The target was an acyl carrier protein from Bacillales, possibly one domain of a longer chain. Proteins of this family carry growing acyl chains between enzymes.

Target sequence: MAYKIFKEGDWMNIEDIESKLREIMSKTVELEVSIYNVEKEKNLFSIGMDSMDCIKVIVAIENEFQIEFDDGDIVEHFESLQSISKYVVTKKNI

The site combined a hydrophobic patch (the target's F45, M52, C54, I55, I58, I74 and V75) with polar and acidic residues around it, including D50, S51, E62 and D71. A 70-residue minibinder faced it with its first helix and part of its third.

Starting design: SRRRLRRIRRTIRLFYRFFSYIIDQYPGEIAAEFKRRFDDIYDNLDAELLEQQLGDMQQLEREFAAAIAQ

Modelled complex:
């Protein structure tokens, strides 16, 4: 993992983003299971996330990665840690 | 404040999109009834009541979750 890349460039691999997402979610929402134990492909709505939880996480992600999601297409990507991570990679590479 | 109002409006818009997506996964009359109630709130937003209306939307989602859990 290239620690310095977070401070100097836009490069981030998907595993780094996924790890940061788990940290963000642990601070942002309260789930009955630890987000650190949730498989990356697991449907997040099936583990108790509701609409307000998703919105809080979106705002936190935008602040952390300095990106702006398009409100029109974010919902379809907000299925799992993996799908969100791929979406973040797409927004950062623009 | 204007910033607070913009933030609440975005929250309501995103809430509407997320909950509509969730409801759309459920065929049947229960989901259709909740969708009508949800649409009624969204179609009648009042700038002076947005926090209350967001609370009403959140309550509606909790009721829907309980209804489909049975």

All structures and binding effects here were computed, and only experiments could confirm them. Each candidate carried one or two swaps in the binder and was compared with the running best, initially the starting design. The contact partners named for a binder residue always belong to the target.

## Candidate 1: E61F

The binder's E61, on helix 3, hydrogen-bonded to the side chain and backbone of the target's S51, while sitting near the like-charged D50. With phenylalanine there, computed binding went down sharply, and no reliable pose emerged. A phenyl ring cannot replace those hydrogen bonds, which probably mattered more than the repulsion from D50.

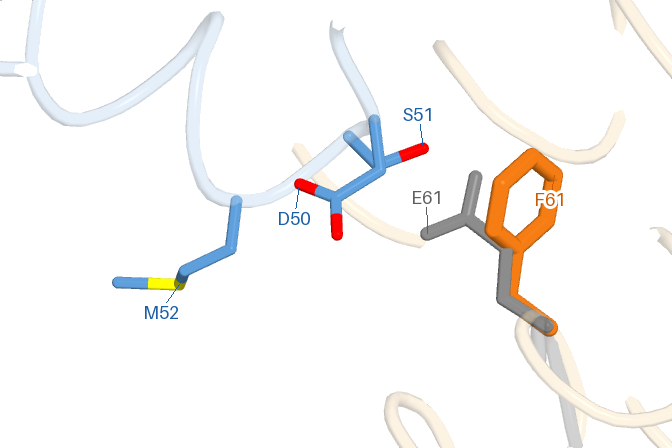
E61F, overlaid on the earlier pose near D50, S51 and M52, with the old side chain gray, the new one orange and target residues blue. Here and below, any dashes link polar atoms that lie close in one sampled model; only those that persist from model to model count as bonds in the text.

## Candidate 2: R10L/F18Y

On helix 1, R10 formed salt bridges with the target's E62 and D71, and F18 nestled among F45, S51, C54, I58, V75 and F78. Predicted binding was greatly reduced. In a shifted pose, L10 touched I58, D71 and I74, Y18 touched F45 and D50, and the binder's R6 took over the salt bridges. Either the lost charge or the added hydroxyl could have been responsible.

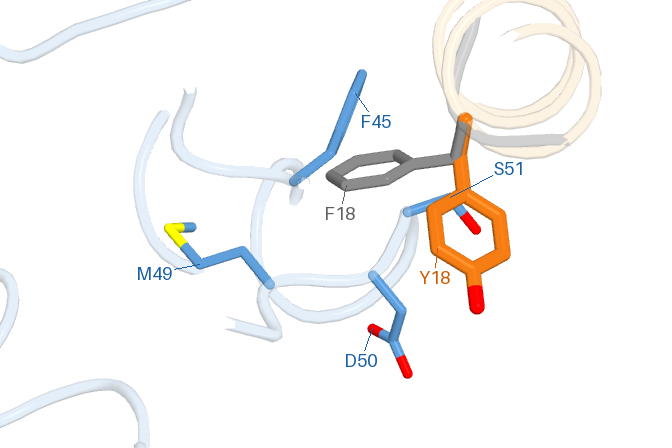
F18Y near the target's F45, D50 and S51, with the old binder overlaid on the new pose.

## Candidate 3: L14K

L14 lay against the target's I55 and D71. Lysine left predicted binding essentially unchanged, although the binder moved. K14 ran along I55, I58 and V59, formed a salt bridge with E62 and hydrogen-bonded to the F69 backbone, while the binder's R10 lost its bridge to D71. Lysine's greasy stem and charged tip seemed to suit this border between surfaces, with gains offsetting losses.

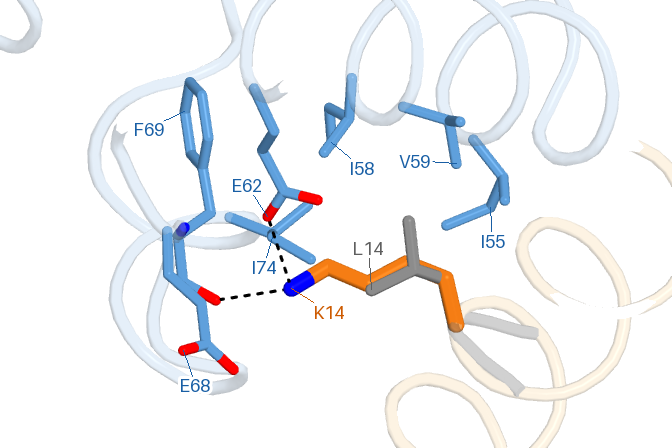
L14K near the target's I55, I58, E62 and F69, with the old binder overlaid on the new pose.

## Candidate 4: R10E

This swap reversed the charge of the arginine that bridged the target's E62 and D71. Computed binding went down a long way. E10 only grazed D71, and the binder's T11 lost contact with I55. Placing a carboxylate beside two others likely turned attraction into repulsion.

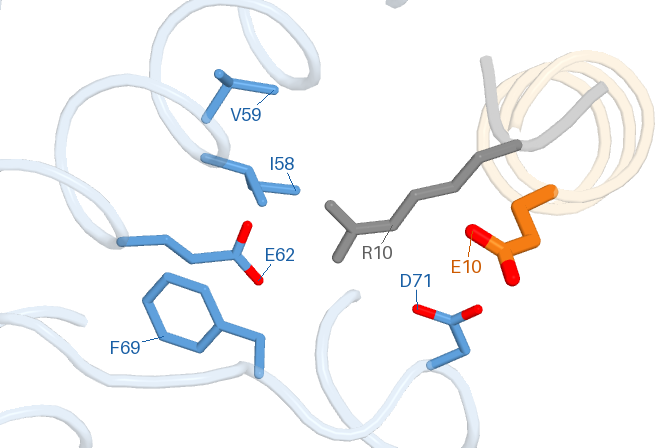
R10E near the target's E62, F69 and D71.

## Candidate 5: F15L/F19H

F15 rested on the target's S51, M52 and I55, whereas F19 merely brushed S51. The pair reduced predicted binding. L15 kept the same partners and H19 made a backbone hydrogen bond to S51, but the binder's R17 lost its bond to the D71 backbone. Leucine may have covered the surface less fully, though the two swaps could not be separated.

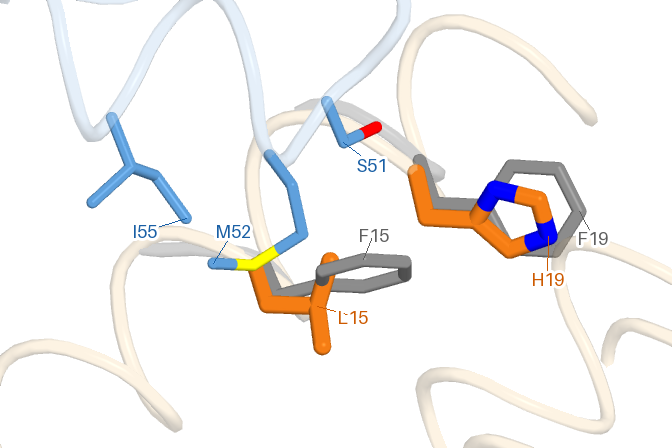
F15L/F19H near the target's S51, M52 and I55.

## Candidate 6: R10H

Histidine replaced the arginine paired with the target's E62 and D71. The result was a large drop in computed binding. H10 scarcely reached D71, and new contacts from the binder's L14 and F18 to I74 did not compensate. Histidine is shorter and mostly neutral, so this suggested that the position needed reach and positive charge, beyond simply avoiding an acid.

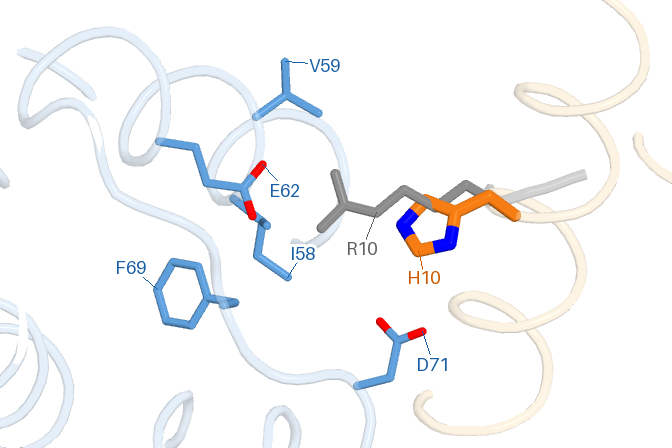
R10H near the target's E62, F69 and D71.

## Candidate 7: F18W

F18 occupied the hydrophobic patch around the target's F45, C54, I58 and V75. With tryptophan, predicted binding was severely reduced, and the binder could not be placed with confidence. The double ring was plausibly too bulky for the space, however hydrophobic it was.

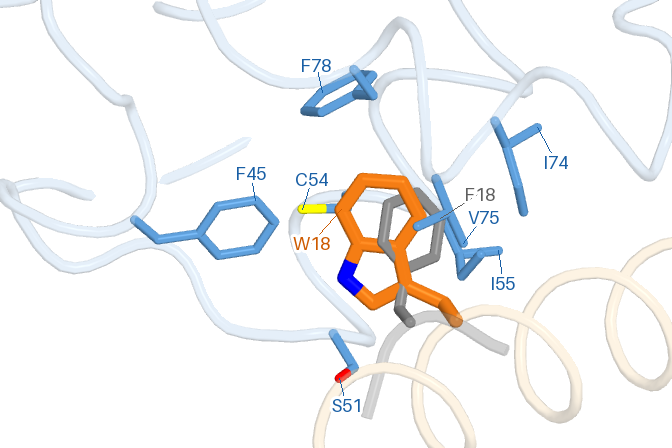
F18W near the target's F45, C54, V75 and F78.

## Candidate 8: R13Y/L14I

R13 made a salt bridge with the target's D71, and L14 contacted I55 and D71. Computed binding went down. Y13 leaned on D71 without pairing charges, and I14 touched I55 and I74. The missing bridge might have contributed, as might isoleucine's branching close to the backbone, but neither swap was tested alone.

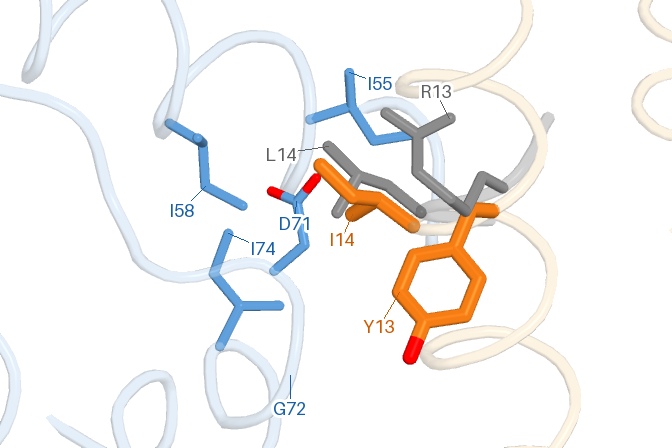
R13Y/L14I near the target's I55, D71 and I74.

## Candidate 9: L14D

Aspartate took the place of the leucine lying against the target's I55 and D71. Predicted binding was heavily reduced, with no dependable pose. Unlike lysine, aspartate offered little hydrocarbon to cover I55 and brought negative charge toward D71, a likely double penalty.

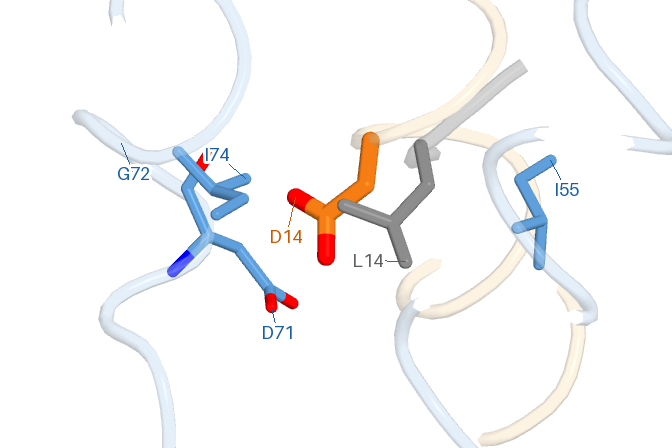
L14D, overlaid on the earlier pose near the target's I55, D71 and I74.

## Candidate 10: R13G/F18Y

These swaps altered R13, a salt-bridge partner of the target's D71, and F18, which contacted F45, C54 and their neighbours. Computed binding went down steeply, and the model found no convincing arrangement. Glycine tends to destabilize helices, and tyrosine's hydroxyl is costly to bury. Both candidates containing F18Y fared poorly, which cast suspicion on it without isolating it.

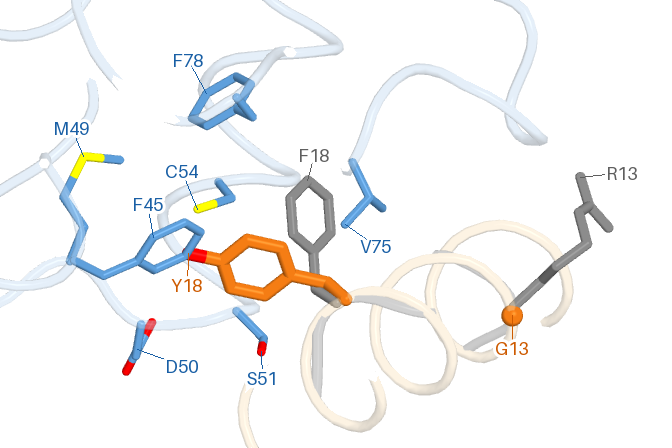
R13G/F18Y, overlaid on the earlier pose near the target's F45, S51 and C54.

## Candidate 11: F18L/I22R

F18 sat in the target's hydrophobic patch, and I22, a helical turn away, touched F45. Predicted binding was improved, and this candidate became the running best. L18 fitted against F45, C54, I55 and I74, R22 lightly brushed M49, and the binder's L14 gained contact with I74. The smaller leucine may have let the helix settle better, while arginine complemented a generally acidic target. The credit belonged to the pair.

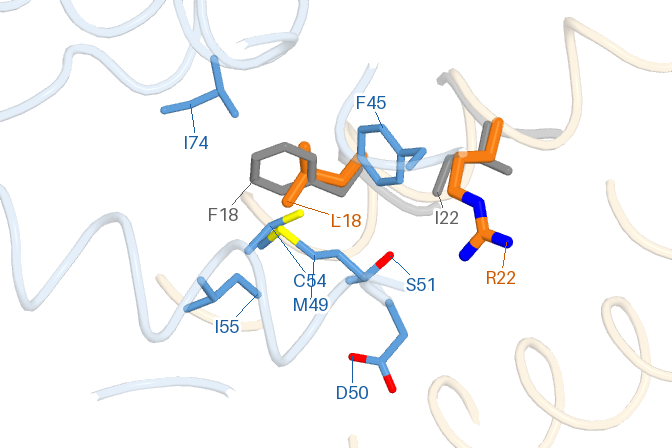
F18L/I22R near the target's F45, M49, C54, I55 and I74.

## Candidate 12: R17Y

R17 touched the target's D71 and hydrogen-bonded to its backbone. Predicted binding stayed about level with tyrosine, so the swap was not kept. Y17 preserved the contact but not the hydrogen bond, and the binder's R10 traded a bond to the F69 backbone for packing against D71. Arginine's polar contact at position 17 appeared dispensable.

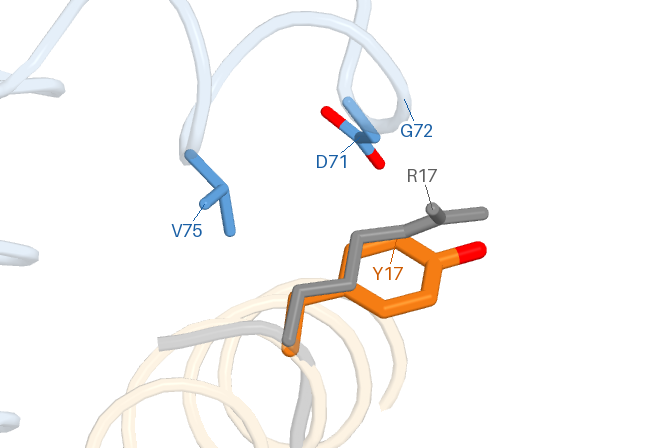
R17Y near the target's D71, G72 and V75.

## Candidate 13: L18M

In the running best, L18 contacted the target's F45, C54, I55 and I74. Methionine sent computed binding down. M18 retained F45 and C54 but touched V75 in place of the two isoleucines, and the binder's L14 also lost I74. Since both side chains are hydrophobic and similar in size, leucine's compact, branched shape was probably the better match.

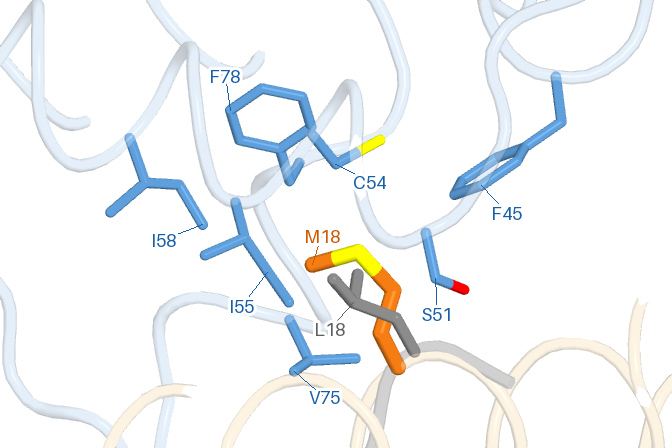
L18M near the target's F45, C54, I55 and V75.

## Candidate 14: L14F

L14 now touched the target's I55, D71 and I74. With phenylalanine, predicted binding was practically unchanged, and leucine stayed. F14 added I58 to those partners, but the binder's R10 lost its salt bridge to D71. The position evidently had room for a ring, with the extra packing perhaps cancelled by the lost bridge.

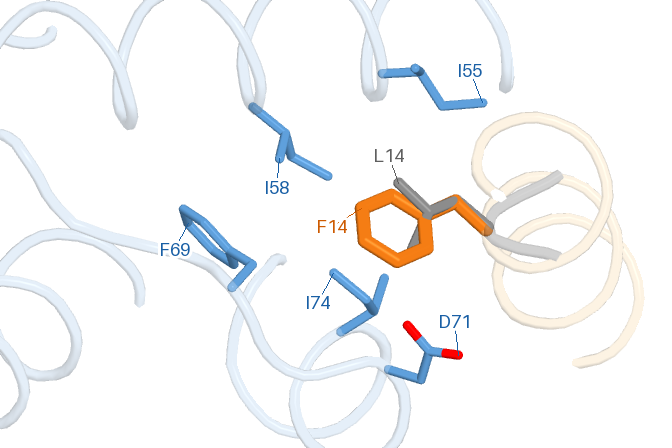
L14F near the target's I55, I58, D71 and I74.

## Candidate 15: R17S/L18E

R17 bonded to the backbone of the target's D71, and L18 lay among F45, C54, I55 and I74. Computed binding went down markedly. The pose shifted, leaving S17 against F45 and E18 beside F45 and D50, hydrogen-bonded to S51. Reluctance to bury a carboxylate could explain the move away from the hydrophobic patch, although shortening residue 17 may also have mattered.

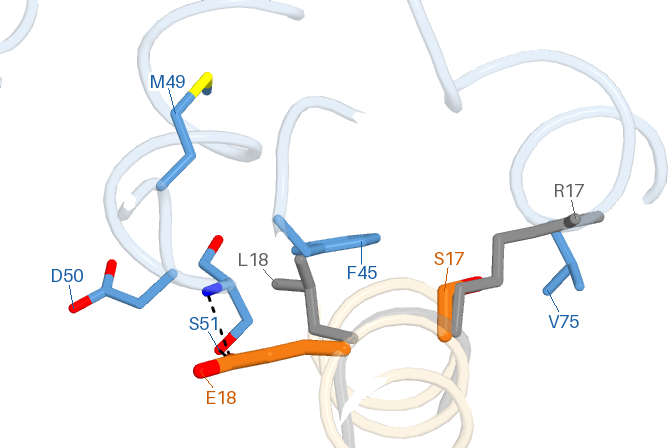
R17S/L18E near the target's F45, D50 and S51, with the old binder overlaid on the new pose.

## Candidate 16: A65I

A65, on helix 3, had no persistent contact with the target. Isoleucine improved predicted binding, and the swap joined the running best. I65 had no lasting target partner either. Elsewhere, the binder's R10 gained packing with D71 and R17 with G72 and I74, while L18 lost I74. An indirect effect on the binder's own packing was possible, but the contacts did not explain the gain.

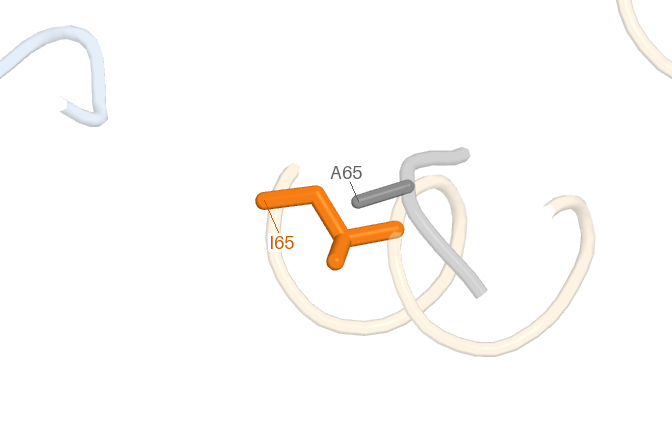
A65I, with no target residue close enough to be drawn.

## Candidate 17: R13E

This swap reversed the charge of R13, which formed a salt bridge with the target's D71. Predicted binding showed no real change, and arginine was retained. E13 made only glancing contact with D71. In contrast to position 10, this one seemed peripheral enough for an acid to keep its distance. That also made the lost bridge a weaker explanation for candidates 8 and 10.

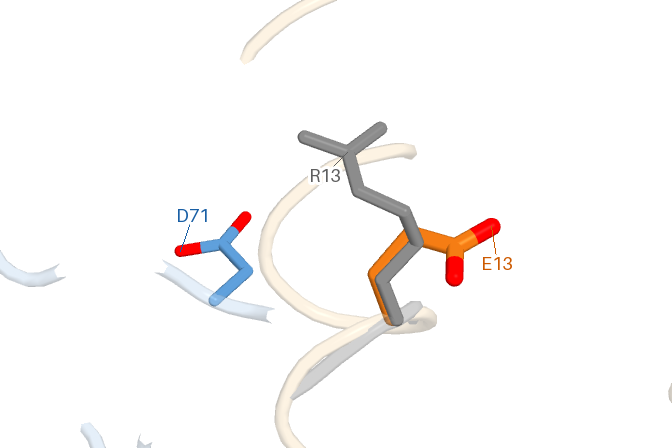
R13E near the target's D71.

## The overall best design

Candidate 16 was the best overall, carrying F18L/I22R/A65I. Its predicted binding was greatly improved over the start, and its interface was modelled with confidence. In that model, the binder's R22 hydrogen-bonded to the backbone of the target's M49.

Final design: SRRRLRRIRRTIRLFYRLFSYRIDQYPGEIAAEFKRRFDDIYDNLDAELLEQQLGDMQQLEREFIAAIAQ

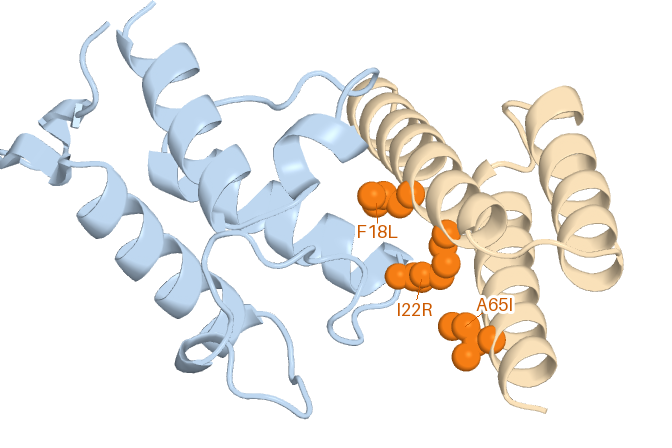
The final complex, with the target pale blue, the binder pale orange and side chains that differ from the start shown as orange spheres.

## What this target wants from a binder

The predictions favored a hydrophobic helix face held between polar anchors. One anchor was arginine at binder position 10, reaching the target's E62 and D71. The other was glutamate at 61, hydrogen-bonded to S51.

Between them, position 18 did best with leucine against the target's F45, C54 and I55, introduced together with arginine at 22. Position 14 accepted leucine, phenylalanine or lysine, all offering enough hydrocarbon to cover I55. Phenylalanine at 15 covered M52 and I55, though it was never tested alone. Positions 13 and 17 were more forgiving, and isoleucine was preferred to alanine at 65 despite making no steady target contact.

The predictions argued against glutamate or histidine at 10, aspartate at 14, phenylalanine at 61, and tryptophan or methionine at 18. Tyrosine and glutamate at 18 also looked best avoided, though both appeared only in double swaps.